Side-chain edits in a minibinder against a duck C-type lectin domain-containing protein

The target was a C-type lectin domain-containing protein from Anas platyrhynchos, modelled with the sequence KERKKERKKERKKERKKERKKERKKERKKERKRSKLEYEHWRELKCCPEGWRPFQESCYYFSDDQMPWDKSQQNCSRMGSQLVVINTKAEQDFLYKEIGRQMKYKQHNINIYIGLRAQEVGQWHWADQTPYNVTAAFWRRGEPSDDPNELCVVISYQKDVFRNWNDVPCRIPSYRICENAAETL

The starting design was a 64-residue minibinder with the sequence MLFRALRAKVRIKGDELIIIFKLGGREYELTASLKDYRPRTEEELASFVRRVLDREADRGRLIR

Computed backbone of the complex, before any changes:
């Protein structure tokens, strides 16, 4: 009877110790996670205010419209240039982001990019990146042979991914400026 | 105002935000207080960090 009572006391004491040990372990884990969060360095990509990040660049989507030359000049004043689209991933990002912009909710939005020609068919990017026809996203049937249409817009329509169109450079359009990231 | 995409390393210790970044080949360390405004998302934190950096650049405290 006395030995039975002593064993029951011992088991209760041991279970209490085990629970205390487990709670101490859990509090230690929680403190360790909290400490790591405060002491953990995080890397951030910081674009200028109002600009959108993608990969190594920051992008500005204008609220106003102007001809191509004024558009490029405006981008330059912000330390940037009209957007240069080199990859499908970049085109996809721009397509999706244009669709999110509240100011672009009307039909047939035109947005200048950094592609233009001096003569029909001689396309050049604003940053002198070589033009690559296989990395271009022209609308079906574009570019035209029209010698008066030497600048390029994204002619945005919902569900139309290949949306580049040549237009006269004097046409007022929105613009996308790109600030390419410097390597660290 | 800095118009470049910048990478920064950040750490939060209490109400203190520590920011380390490189600009023009130089490494800078700045601190900012979170007592009046505490970012709740990574996007808010990145925007806040950017505003701190732009303020310091406007004050001429960053060497290019």
């Amino acid at each position: 009877k006395e030995r039975k009572k002593e064993r029951k006391k011992e088991r209760k004491k041991e279970r209490k110790k085990e629970r205390k040990k487990e709670r101490k372990k859990e509090r230690k884990k929680e403190r360790k996670r909290s400490k790591l969060e405060y002491e953990h360095w995080r890397e951030l990509k910081c674009c200028p205010e109002g600009w959108r990040p993608f990969q190594e660049s920051c992008y500005y989507f204008s609220d106003d419209q102007m001809p191509w030359d004024k558009s490029q000049q405006n981008c330059s004043r912000m330390g940037s240039q009209l957007v240069v689209i080199n990859t499908k991933a970049e085109q996809d990002f721009l397509y999706k982001e244009i669709g999110r912009q509240m100011k672009y909710k009307q039909h047939n939005i035109n947005i200048y990019i950094g592609l233009r020609a001096q003569e029909v068919g001689q396309w050049h990017w604003a940053d002198q990146t070589p033009y690559n026809v296989t990395a271009a996203f022209w609308r079906r049937g574009e570019p035209s042979d029209d010698p008066n249409e030497l600048c390029v817009v994204i002619s945005y329509q919902k569900d139309v991914f290949r949306n580049w169109n040549d237009v006269p450079c004097r046409i007022p359009s929105y613009r996308i400026c790109e600030n390419a990231a410097e390597t660290l | 105002m800095l118009f470049r995409a910048l990478r920064a390393k950040v750490r939060i210790k209490g109400d203190e935000l520590i920011i380390i970044f490189k600009l023009g080949g130089r490494e800078y360390e700045l601190t900012a207080s979170l007592k009046d405004y505490r970012p709740r998302t990574e996007e808010e934190l990145a925007s806040f960090v950017r505003r701190v950096l732009d303020r310091e650049a406007d004050r001429g405290r960053l060497i290019r």

All structures and effects on binding described here were computed, not measured, and may be mistaken.

The first mutant carried L6I, in the binder's first strand, where Leu6 made a backbone hydrogen bond with target Cys46. The edit was predicted to improve binding, and this mutant became the reference, the design on which further edits were made and judged. Ile6 kept the bond, and a salt bridge from binder Glu43 to target Arg52 disappeared. These contacts did not explain the gain, although β-branched isoleucine may have steadied the strand.

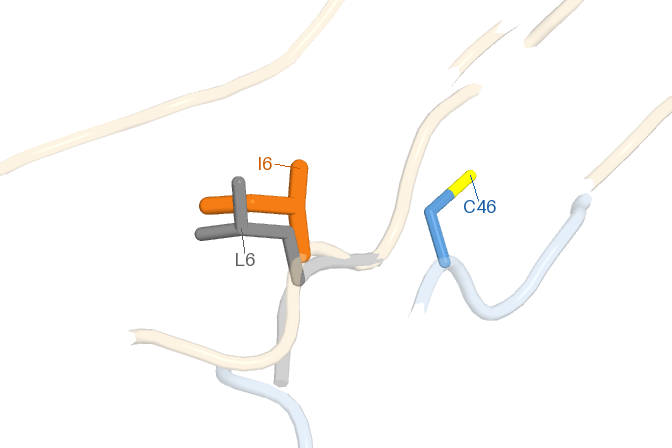
L6I beside target Cys46, with the old side chain in gray, the new one in orange and target residues in blue. In every panel, a dashed line is a polar contact in that particular model; the discussion ignores those that don't recur across predictions.

R61E reversed the charge of binder Arg61, a loop residue with no lasting target contact. Predicted binding stayed about level, and the reference was retained. Glu61 found no stable partner either.

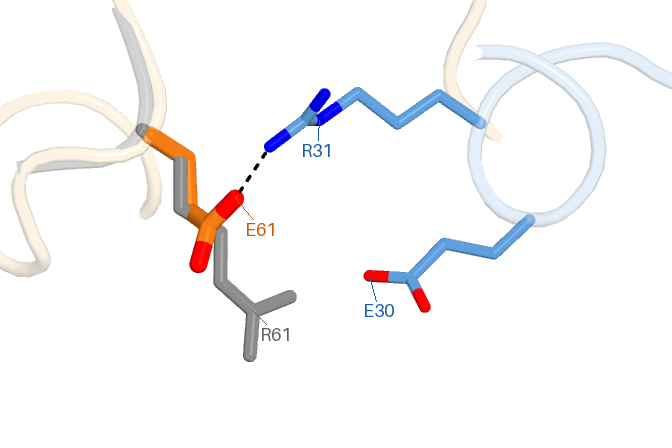
R61E with target Glu30 and Arg31.

In another binder loop, K35R replaced Lys35, which did not engage the target. The edit was predicted to be harmless but was not kept. Arg35 also stayed free, and new contacts from binder Arg11 and Ile12 to target Glu39 and Tyr38, respectively, brought no evident benefit.

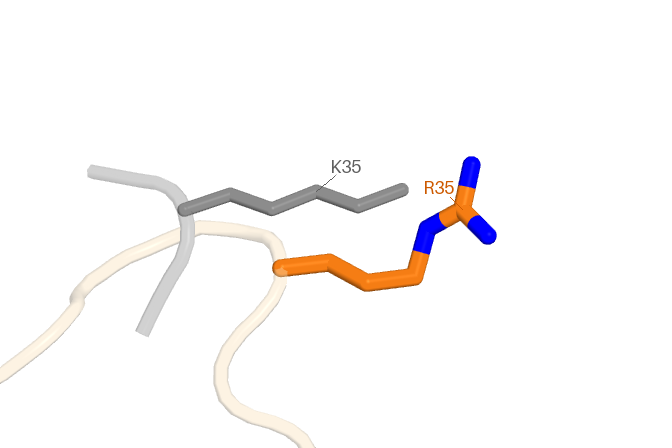
K35R, with no target residue near enough to be drawn.

E16D shortened Glu16, a residue of the binder's second strand without a regular target partner. The modelled interface neither improved nor deteriorated, so the reference stood. Asp16 was equally unengaged, and the loss of a backbone hydrogen bond from binder Phe3 to target Asn179 seemed to cost little.

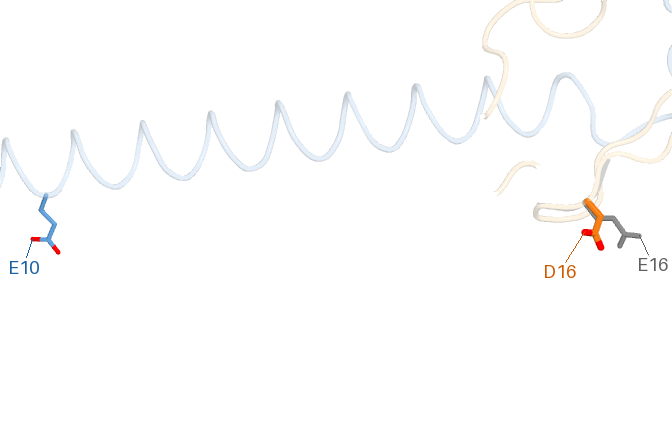
E16D with target Glu10.

F3Y added a hydroxyl to binder Phe3, the loop residue that rested on target Met78 and bonded through its backbone to Asn179. The mutant was predicted to bind about as well as the reference and was set aside. Tyr3 preserved both interactions, suggesting that either ring suited the site.

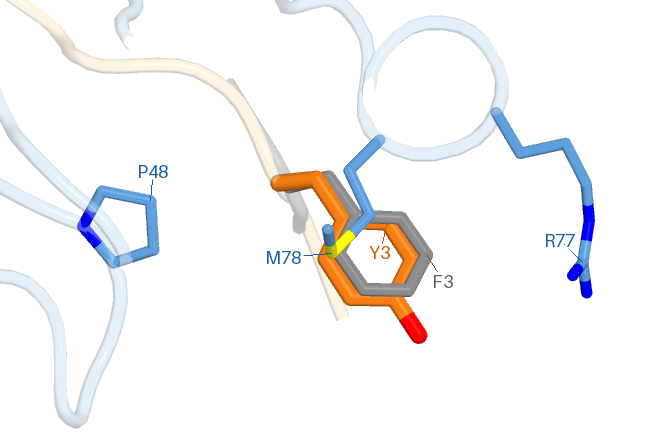
F3Y among target Pro48, Arg77 and Met78.

R7S replaced Arg7 in the binder's first strand, which formed a salt bridge with target Glu56 and lay against Leu184. A large predicted gain followed, making this mutant the reference. Ser7 only grazed the target, but binder Ala5 now packed and hydrogen-bonded with target Asn179, whose bond to binder Phe3 was lost, and binder Ile20 reached target Leu184. Removing the long side chain probably let its neighbours settle closer, which outweighed the salt bridge.

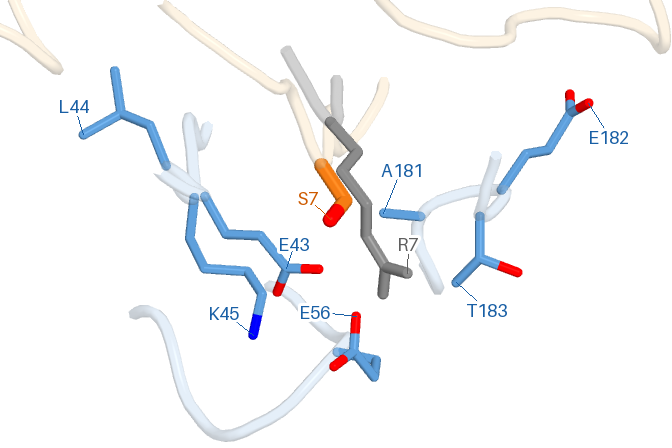
R7S with nearby target residues, including Glu43, Lys45, Glu56 and Glu182.

A8E+K9N altered the same strand, where binder Ala8 paired with the backbone of target Leu44 and binder Lys9 touched target Trp41 and Leu184. This mutant was predicted to bind far worse and was discarded. It could not be placed reliably on the target, so its contacts were unknown. A bulkier, charged residue at position 8 may have disturbed strand pairing, but the loss of the lysine's packing could also have been responsible.

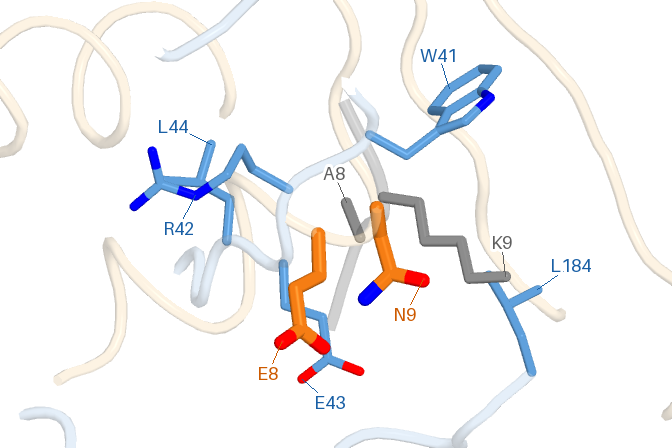
A8E+K9N superimposed on the reference pose, with target Trp41, Arg42, Glu43, Leu44 and Leu184.

R4M+G24R changed two binder loop residues that met target Glu182, Arg4 through a salt bridge and Gly24 through a backbone hydrogen bond. Together the edits were predicted to impair binding, and neither was kept. Arg24 preserved the backbone bond, whereas Met4 merely brushed the target, and binder Ala5 lost its hold on target Asn179. The missing salt bridge was a plausible cause, though the edits were not tested separately.

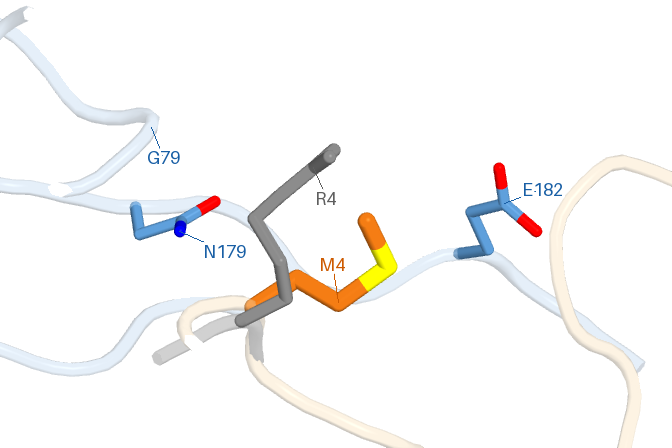
R4M with target Gly79, Asn179 and Glu182.

A5L enlarged binder Ala5, a loop residue nestled against target Cys58, Asn179 and Ala181. The modelled interface deteriorated sharply, and alanine was retained. Leu5 still touched Cys58 and Ala181 and reached target Lys45, Cys46 and Glu56, but gave up Asn179. The salt bridge from binder Arg4 also broke, and binder Lys9 and Ile20 left target Leu184. Leucine was probably too large for the site and displaced the target's C-terminal segment.

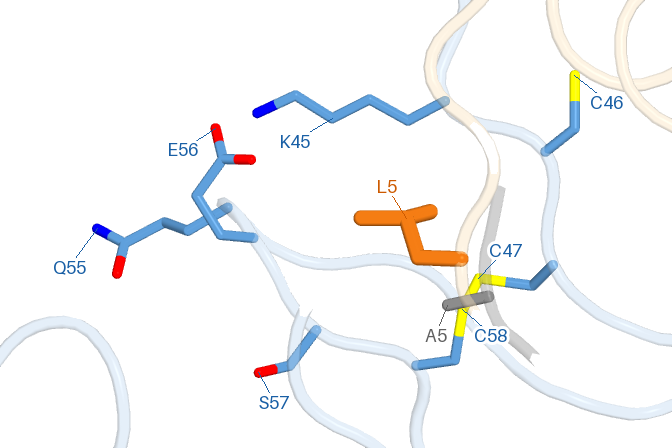
A5L with surrounding target residues, including Lys45, Cys46, Glu56 and Cys58.

E27I+R50M removed two charges from the binder. Glu27, in the third strand, lay on target Leu184, while Arg50, in the helix, hydrogen-bonded to the backbone of target Cys46 and Cys47 and leaned on Cys47 and Pro48. The pair was predicted to be helpful and entered the reference. Ile27 stayed on Leu184, Met50 packed against both cysteines, and the helix gained contacts from Leu45 to target Leu36 and from Ala46 to target Cys46. Nonpolar side chains likely suited these hydrophobic patches, although neither edit could be credited alone.

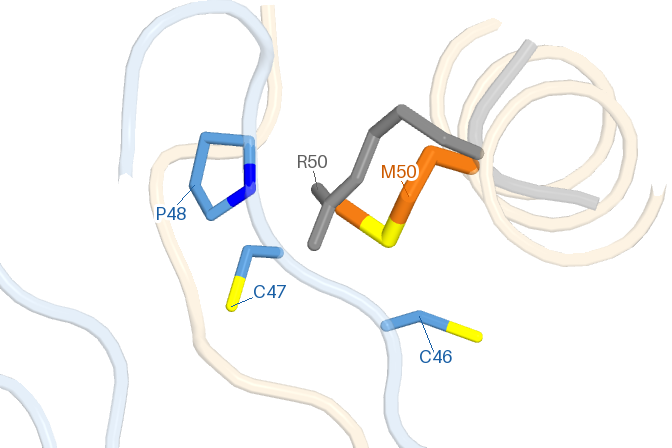
R50M beside target Cys46, Cys47 and Pro48.

A5G+A8L removed the binder's Ala5 methyl group from its site by target Cys58, Asn179 and Ala181, and enlarged binder Ala8, the backbone partner of target Leu44. The result was a large predicted loss, and the mutant was dropped. Leu8 kept its backbone bond and packed on target Leu44 and Cys46. Binder Gly5 and Ser7 now paired with the backbone of target Glu182, while binder Phe3 left target Met78 and binder Arg4 lost its salt bridge. Either the flexibility of glycine or the bulk of leucine could have driven this rearrangement.

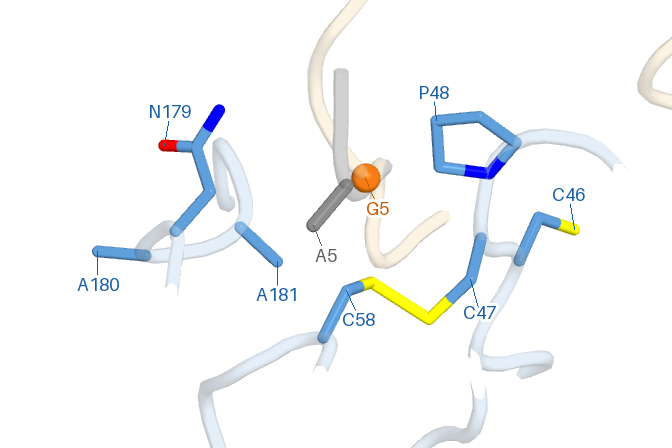
A5G with neighbouring target residues, including Cys58, Asn179 and Ala181.

L62V trimmed Leu62, a loop residue near the binder's C-terminus that had no persistent target contact. The edit was predicted to be neutral and was not adopted. Val62 likewise remained outside the interface.

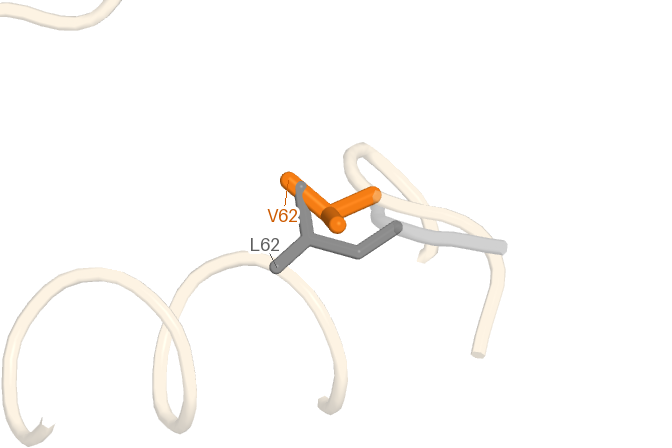
L62V, with no target residue within drawing range.

In the binder's second strand, I20L shifted the branch point of Ile20, which touched target Trp41 and Leu184. There was no clear predicted gain or loss, and isoleucine stayed. Leu20 held on to Trp41 alone, so the contact with Leu184 appeared dispensable at this position.

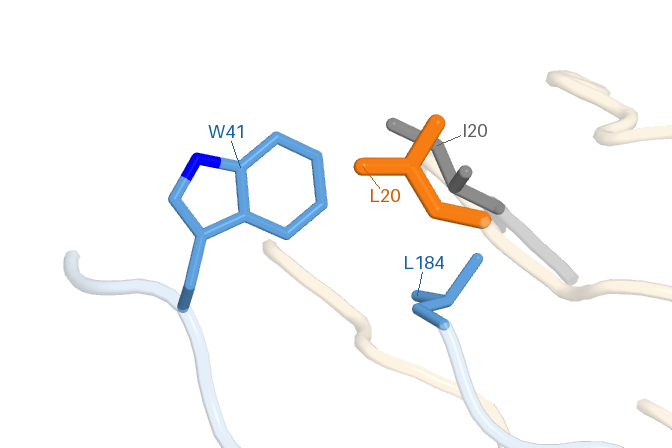
I20L with target Trp41 and Leu184.

K9T+M50R replaced binder Lys9, which lay along target Leu184, and restored arginine at binder position 50, where methionine covered target Cys46 and Cys47. The combination was predicted to be harmful and was rejected. Thr9 touched target Trp41 instead, Arg50 recovered its hydrogen bonds to the cysteine backbones, and binder Leu45 parted from target Leu36. This was consistent with a preference for nonpolar packing at position 50, although K9T may have contributed.

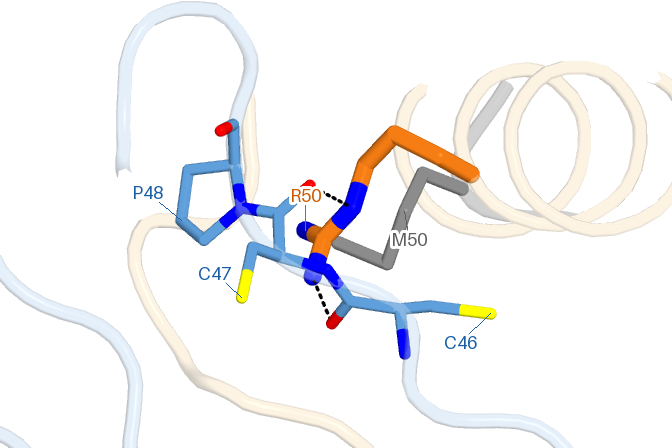
M50R beside target Cys46, Cys47 and Pro48.

F3R+R11G replaced binder Phe3, which sat on target Met78, and binder Arg11, a first-strand residue that hydrogen-bonded to the backbone of target Glu39 and lay against Trp41. Predicted binding was essentially unchanged, and the reference remained. Both new residues made only glancing contacts, and binder Val10 and Ile12 lost interactions with target Tyr38. A new salt bridge from binder Glu42 to target Arg42 may have compensated, or the lost contacts may have mattered little.

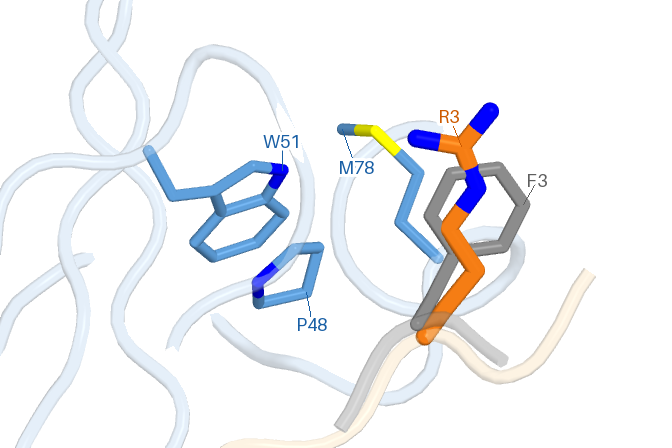
F3R with target Pro48, Trp51 and Met78.

The best design overall carried L6I+R7S+E27I+R50M, had a confidently modelled interface and was predicted to bind far better than the starting design. Its sequence was MLFRAISAKVRIKGDELIIIFKLGGRIYELTASLKDYRPRTEEELASFVMRVLDREADRGRLIR

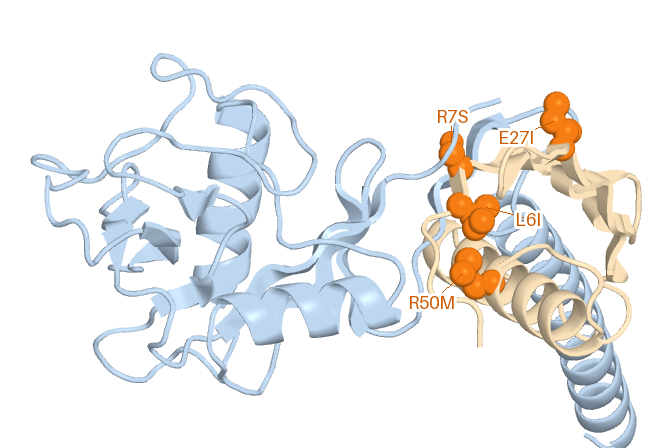
The final complex, with the target in pale blue, the binder in pale orange and side chains that differ from the start as orange spheres.

The predictions favored a binder whose first strand paired with the target backbone, joining positions 6, 8, 10 and 12 to target Cys46, Leu44, Arg42 and Tyr38, respectively. Isoleucine was preferred to leucine at position 6, and small side chains did best on either side of it, alanine at 5 and serine at 7. Hydrophobic packing surrounded this strand, with binder Ile18 and Ile20 on target Trp41 and the helix residues Leu45, Ala46 and Val49 on target Leu44.

On the weaker evidence of paired edits, the predictions also favored binder Ala8, binder Arg4 opposite target Glu182, and nonpolar residues at binder positions 27 and 50, facing target Leu184 and the adjacent cysteines 46 and 47, respectively. The edits at binder positions 3, 11, 16, 20, 35, 61 and 62 made little predicted difference. The main thing to avoid was bulk at positions 5 and 7, and possibly at 8, where the two backbones appeared to need a close approach.